# Mutating a nanobody against a Bacillales thioredoxin-like protein

Target, a thioredoxin-like protein from Bacillales: MEKLESVAQFARLLEENRRFFLLKHSLTCPISQAAFEEYESFANDYGEIDYYYLAVQEARPLSDHIAETFHVKHESPQAILFNQENVAWHASHWKITAETLAKAVESEI

Starting nanobody: DVQLQASGGGSVQAGGSLRLSCVASQNITGFYLMGWYRQVPGSQRERVALIHADVLLYAGSVEGRFTISRDNAKNSIYLQMNNLKPEDSAVYYCRAKDGNEYWGQGTQVTVSS

The site combines helical target residues (including Val7, Ala8, Ala11, Arg12, Glu15, His65, Thr69 and Phe70) with a loop-to-strand stretch, Gln84, Glu85 and Asn86. Numbering is sequential along each chain, not an antibody scheme. All structures and binding outcomes here are computed predictions, not assay measurements.

Each mutant is made from, and compared with, the incumbent, meaning the best design so far. Mutated positions always belong to the nanobody.

## 1. Tyr32Val

Predicted affinity is far lower. In CDR1, Tyr32 lies against the target's Thr69 and Phe70 and hydrogen-bonds to Asn86 and the Glu85 backbone. Valine lacks both the reach and the hydroxyl, which may be why the mutant has no reliable pose.

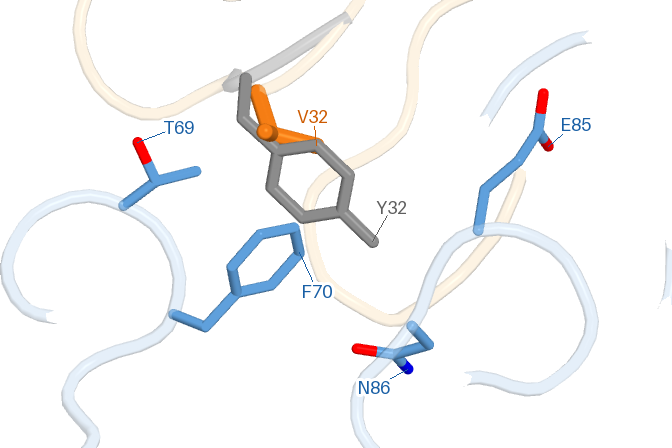
Tyr32Val overlaid on the incumbent's pose, with the old side chain gray, the new one orange, and target Thr69, Phe70, Glu85 and Asn86 blue. The close-ups each come from a single predicted structure, whose polar contacts are dashed; a bond that most other predictions lack is treated as absent in the text.

## 2. Leu50Phe + Arg95Leu

Computed binding goes down sharply. Leu50 in CDR2 rests on target Glu15, while Arg95 in CDR3 forms a salt bridge with Glu85. Losing that charge pair is a plausible cause, but the placement is uncertain and neither mutation is isolated.

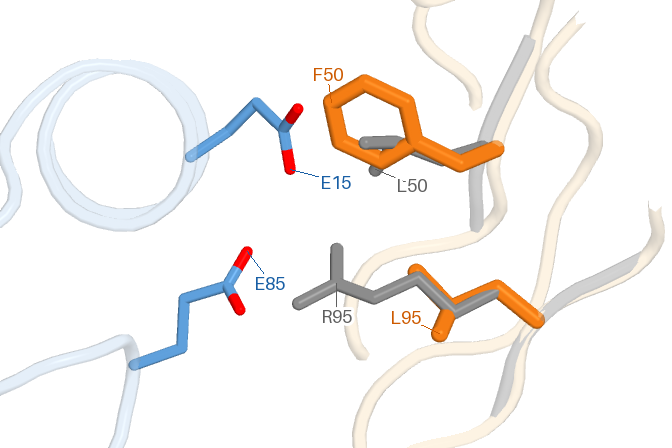
Leu50Phe + Arg95Leu superposed on the incumbent's pose, near target Glu15 and Glu85.

## 3. Tyr32Gln + Leu33Phe

This pair ranks worse. Glutamine can hydrogen-bond but has no ring to lay on target Phe70, and phenylalanine adds bulk where CDR1's Leu33 meets Glu85. No dependable pose emerges, and either could be responsible.

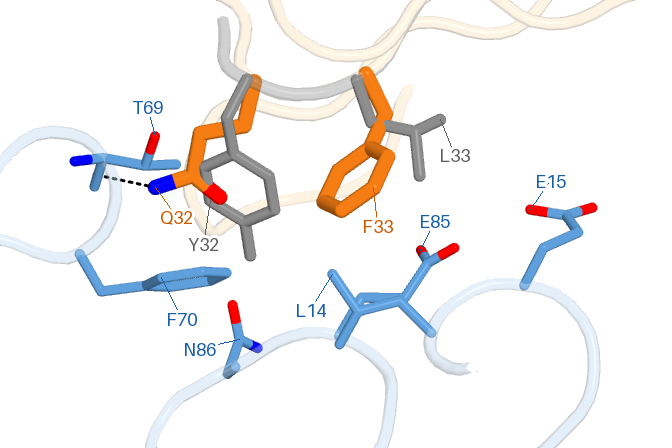
Tyr32Gln + Leu33Phe with target Leu14, Glu15, Thr69, Phe70, Glu85 and Asn86.

## 4. Gly30Leu + His52Tyr

The combination is predicted to be damaging. Gly30 in CDR1 has no lasting target contact, whereas His52 in CDR2 touches target Ala11 and hydrogen-bonds to His65. Reduced loop flexibility or the larger ring could matter, but the model cannot place this mutant with confidence.

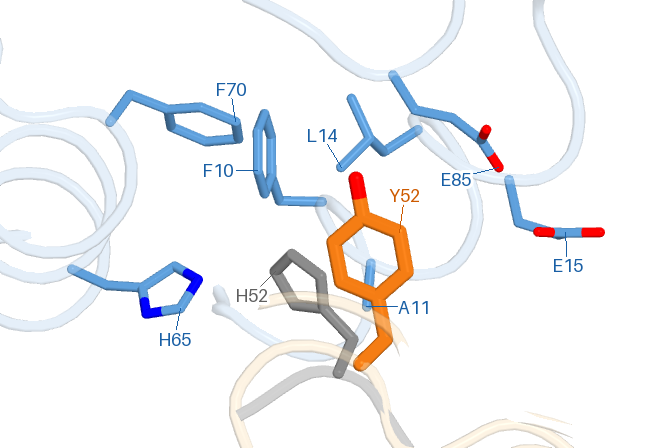
His52Tyr overlaid on the incumbent's pose, among target Phe10, Ala11, Leu14, Glu15, His65 and Phe70.

## 5. Tyr32Ser

Predicted affinity is lower, and the pose is unresolved. Serine keeps a hydroxyl, but probably holds it too close to the backbone to reach tyrosine's partners, and offers little surface to target Thr69 and Phe70.

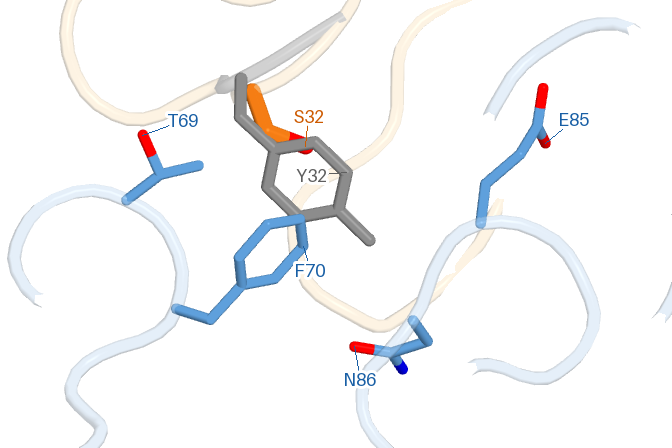
Tyr32Ser superposed on the incumbent's pose, beside target Thr69, Phe70, Glu85 and Asn86.

## 6. Leu57Ile + Arg95Asn

Computed binding goes down. Leu57 in CDR2 covers target Ala11 and Arg12, and isoleucine shifts its branch point. Neutral asparagine cannot replace Arg95's salt bridge to Glu85, which seems the likelier problem, though no trustworthy pose confirms it.

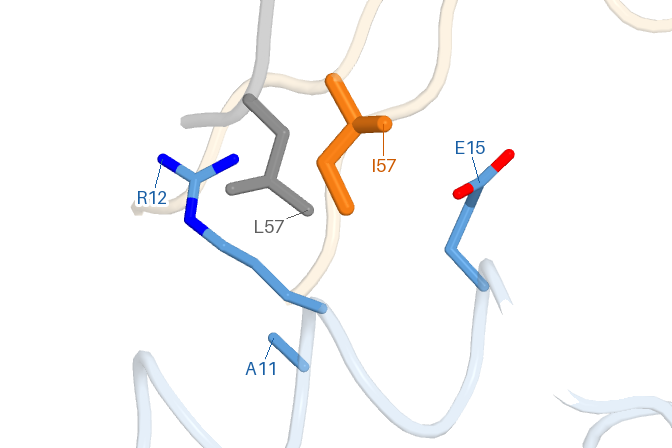
Leu57Ile near target Ala11, Arg12 and Glu15.

## 7. Leu33Asn + Gly99Glu

This mutant ranks better and becomes the incumbent. Asn33 trades leucine's contact with target Glu85 for a hydrogen bond to Glu15. In CDR3, Glu99 only grazes His71 and Asn86, where glycine's backbone bonded to Asn86.

The nanobody's Lys97 moves its hydrogen bond from the Gln84 backbone to Asn86, Tyr32 loses its bond to Asn86, and Val55 leaves Ala11. With such mixed changes, neither mutation can take the credit alone.

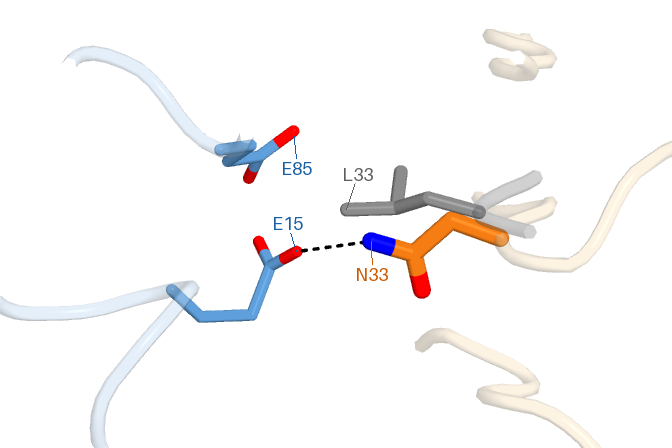
Leu33Asn with target Glu15 and Glu85.

## 8. His52Phe

This mutation is predicted to be severely damaging. Phenylalanine is still aromatic but cannot make histidine's hydrogen bond to target His65. The mutant finds no convincing pose, suggesting that a ring alone is not enough here.

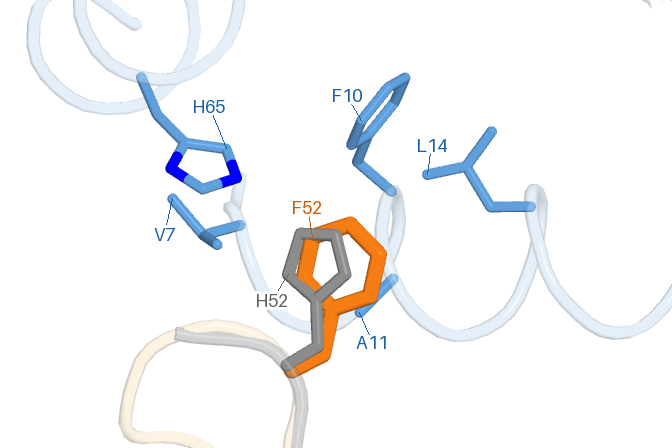
His52Phe overlaid on the incumbent's pose, with target Val7, Phe10, Ala11, Leu14 and His65.

## 9. Asp98Glu

Predicted affinity is lower. Asp98 in CDR3 merely brushes target Asn86, and glutamate keeps its charge. The contacts do not explain the drop or the uncertain pose.

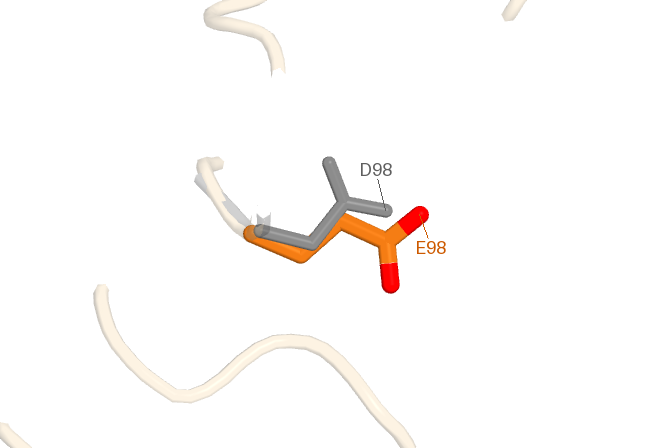
Asp98Glu, with no target residue near enough to draw.

## 10. Asn33Ile

Computed binding goes up, and Ile33 is carried forward. It gives up the hydrogen bond to target Glu15 and sits against Glu85. The nanobody's Tyr32 regains its bond to Asn86 and Val55 returns to Ala11, although framework Arg47 loses a bond to the Glu15 backbone. A compact, branched hydrocarbon may seat CDR1 better than the amide does.

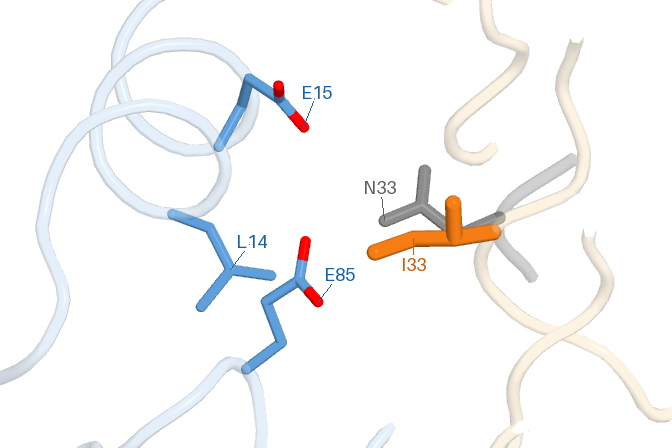
Asn33Ile beside target Leu14, Glu15 and Glu85.

## 11. Tyr32Trp

The mutant ranks worse. Tryptophan keeps contact with target Thr69 and Phe70, touches Asn86 and bonds to the Thr69 backbone, but the hydrogen bonds to Glu85 and Asn86 are gone. Nanobody His52 also shifts from Phe10 toward His65. A bigger ring apparently cannot make up for tyrosine's polar contacts.

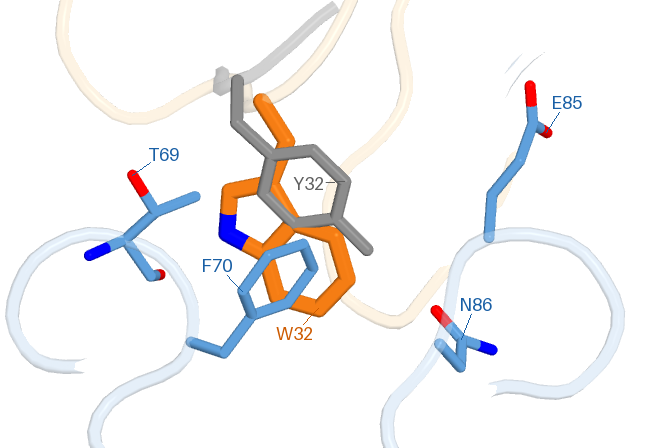
Tyr32Trp with target Thr69, Phe70, Glu85 and Asn86.

## 12. Tyr32Val

On the present incumbent, predicted affinity is again much lower. This time the model yields a pose, in which valine reaches only target Thr69, losing Phe70 and both hydrogen bonds. A backbone bond from nanobody Glu99 to Asn86 also disappears. The result supports the idea that position 32 needs both ring and hydroxyl.

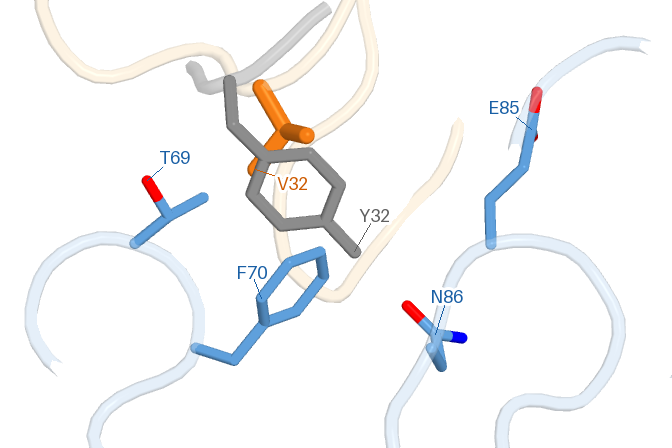
Tyr32Val against target Thr69, Phe70, Glu85 and Asn86.

## 13. Lys97Val

Computed binding falls. Lys97 lies along target Glu85 and hydrogen-bonds to Asn86, while the short valine makes no persistent contact. Tyr32 loses its own bond to Asn86 too, so lysine may help organize this corner.

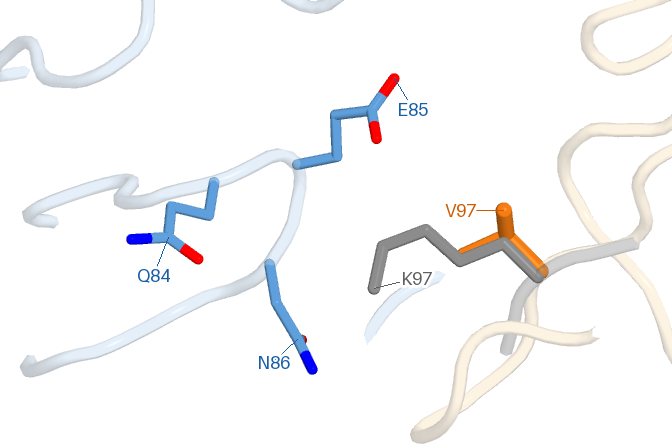
Lys97Val near target Gln84, Glu85 and Asn86.

## 14. Leu57Trp

This mutant ranks far worse. Leucine fits against the target helix at Ala11 and Arg12, where an indole may simply be too bulky. Without a credible pose, crowding remains a guess.

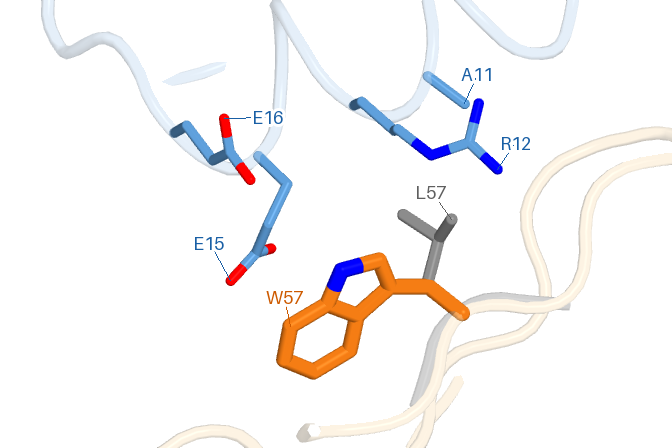
Leu57Trp superposed on the incumbent's pose, by target Ala11, Arg12, Glu15 and Glu16.

## 15. Leu50Tyr

The mutation is predicted to be advantageous and joins the incumbent. Tyrosine keeps the contact with target Glu15 and adds a hydrogen bond to Glu85, linking the two glutamates. Nearby, nanobody His52 gains packing against Leu14 and His65, and Leu57 moves from Ala11 to Glu15. The gain probably reflects both the new bond and this repacking.

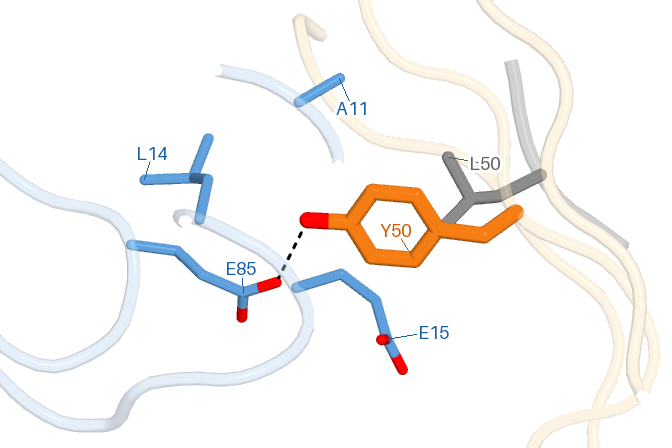
Leu50Tyr with target Ala11, Leu14, Glu15 and Glu85.

## 16. Tyr50Met + Glu99Pro

Predicted affinity is lower. Methionine still touches target Glu15 but drops the hydrogen bond to Glu85. Pro99 preserves the backbone bond to Asn86, though Lys97 loses its bond there. The missing hydroxyl is a reasonable suspect, but proline's rigidity could contribute.

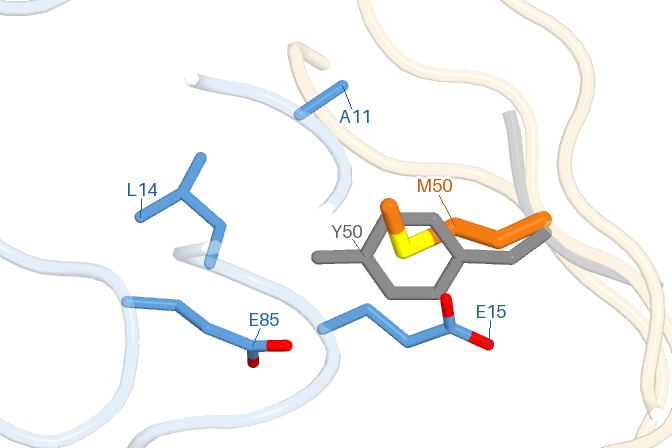
Tyr50Met beside target Ala11, Leu14, Glu15 and Glu85.

## 17. His52Tyr + Glu99Arg

Computed binding goes down. Tyr52 keeps histidine's contacts with target Phe10, Ala11, Leu14 and His65, including the hydrogen bond, and adds Val7 and Phe70. Arg99 reverses the charge and loses the backbone bond to Asn86. The wider contact does not rescue the pair, but that does not establish tyrosine as the cause.

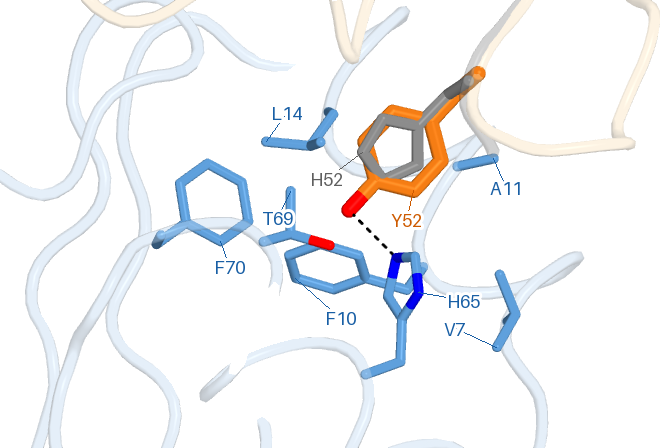
His52Tyr among target Val7, Phe10, Ala11, Leu14, His65, Thr69 and Phe70.

## 18. Tyr50His + Arg95Asn

The pair is predicted to be highly damaging, and no clear pose results. Histidine is shorter than tyrosine and asparagine has no charge, so the hydrogen bond and the salt bridge to target Glu85 are probably lost together.

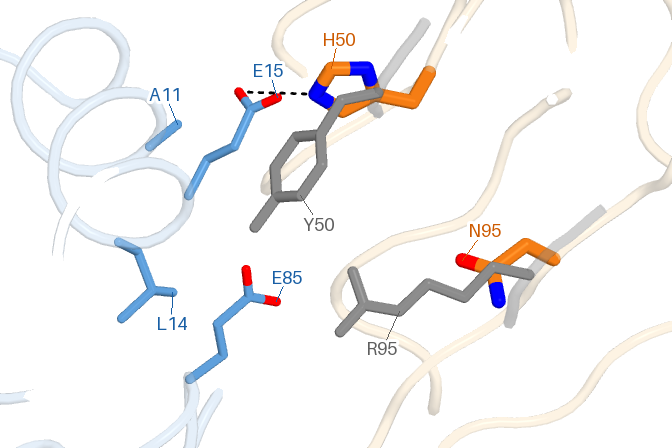
Tyr50His + Arg95Asn with target Ala11, Leu14, Glu15 and Glu85.

## 19. Tyr50Ala + Val55Leu

This mutant ranks worse. Ala50 scarcely reaches target Glu15 and loses Glu85, while Leu55 in CDR2 keeps valine's contacts with Val7 and Ala8 but not Ala11. Nanobody His52 gives up Phe10, Leu14 and its His65 bond to engage Glu15, perhaps drifting into space vacated by tyrosine. The two effects cannot be separated.

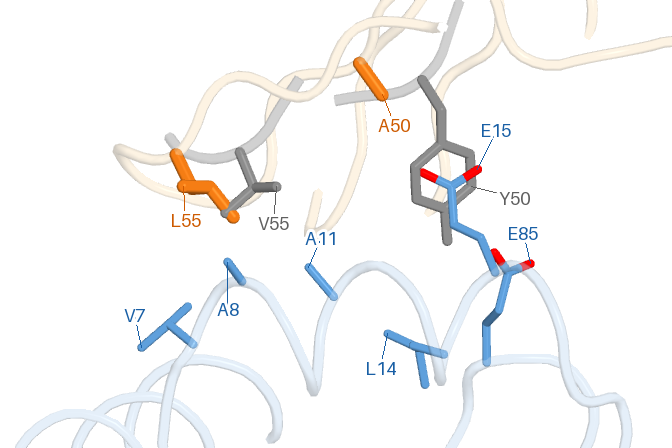
Tyr50Ala + Val55Leu near target Val7, Ala8, Ala11, Leu14, Glu15 and Glu85.

## What this target wants

The best design is mutant 15, which carries Leu33Ile + Leu50Tyr + Gly99Glu relative to the start. It ranks far better than the starting nanobody, with a moderately confident predicted interface.

Final nanobody: DVQLQASGGGSVQAGGSLRLSCVASQNITGFYIMGWYRQVPGSQRERVAYIHADVLLYAGSVEGRFTISRDNAKNSIYLQMNNLKPEDSAVYYCRAKDENEYWGQGTQVTVSS

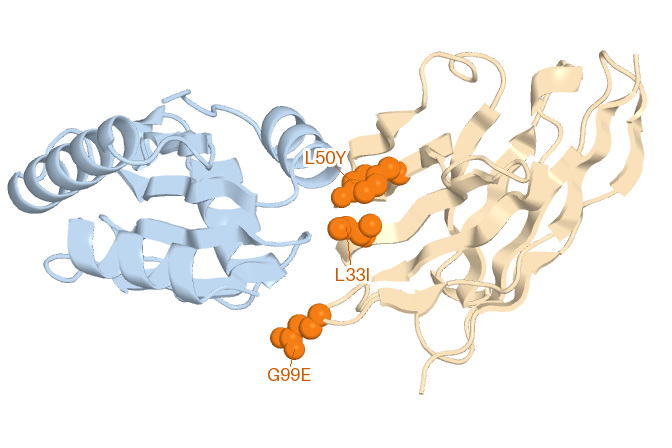
The final complex, with the target pale blue, the nanobody pale orange and the mutated side chains as orange spheres.

The predictions favor surrounding target Glu85 and Asn86 with side chains that both pack and hydrogen-bond. The clearest case is nanobody Tyr32, which also covers Thr69 and Phe70, and for which smaller residues and tryptophan all rank worse. Tyr50 spans Glu15 and Glu85, Ile33 supplies compact packing, and the long Lys97 reaches Asn86.

Positive charge opposite the target's glutamates also looks worth keeping. Arg47 pairs with Glu15 and Arg95 with Glu85, although the former is never mutated and the latter only in pairs. Glu99 bonds through its backbone, and the value of its side chain is unproven.

Along the target's first helix, the predictions favor a ring at 52 that can hydrogen-bond to His65, as histidine does, and modest aliphatic residues such as Val55 and Leu57. They argue against a nonpolar ring at 52, tryptophan at 57, valine at 97, lengthening Asp98 and giving up the hydroxyl at 32 or 50.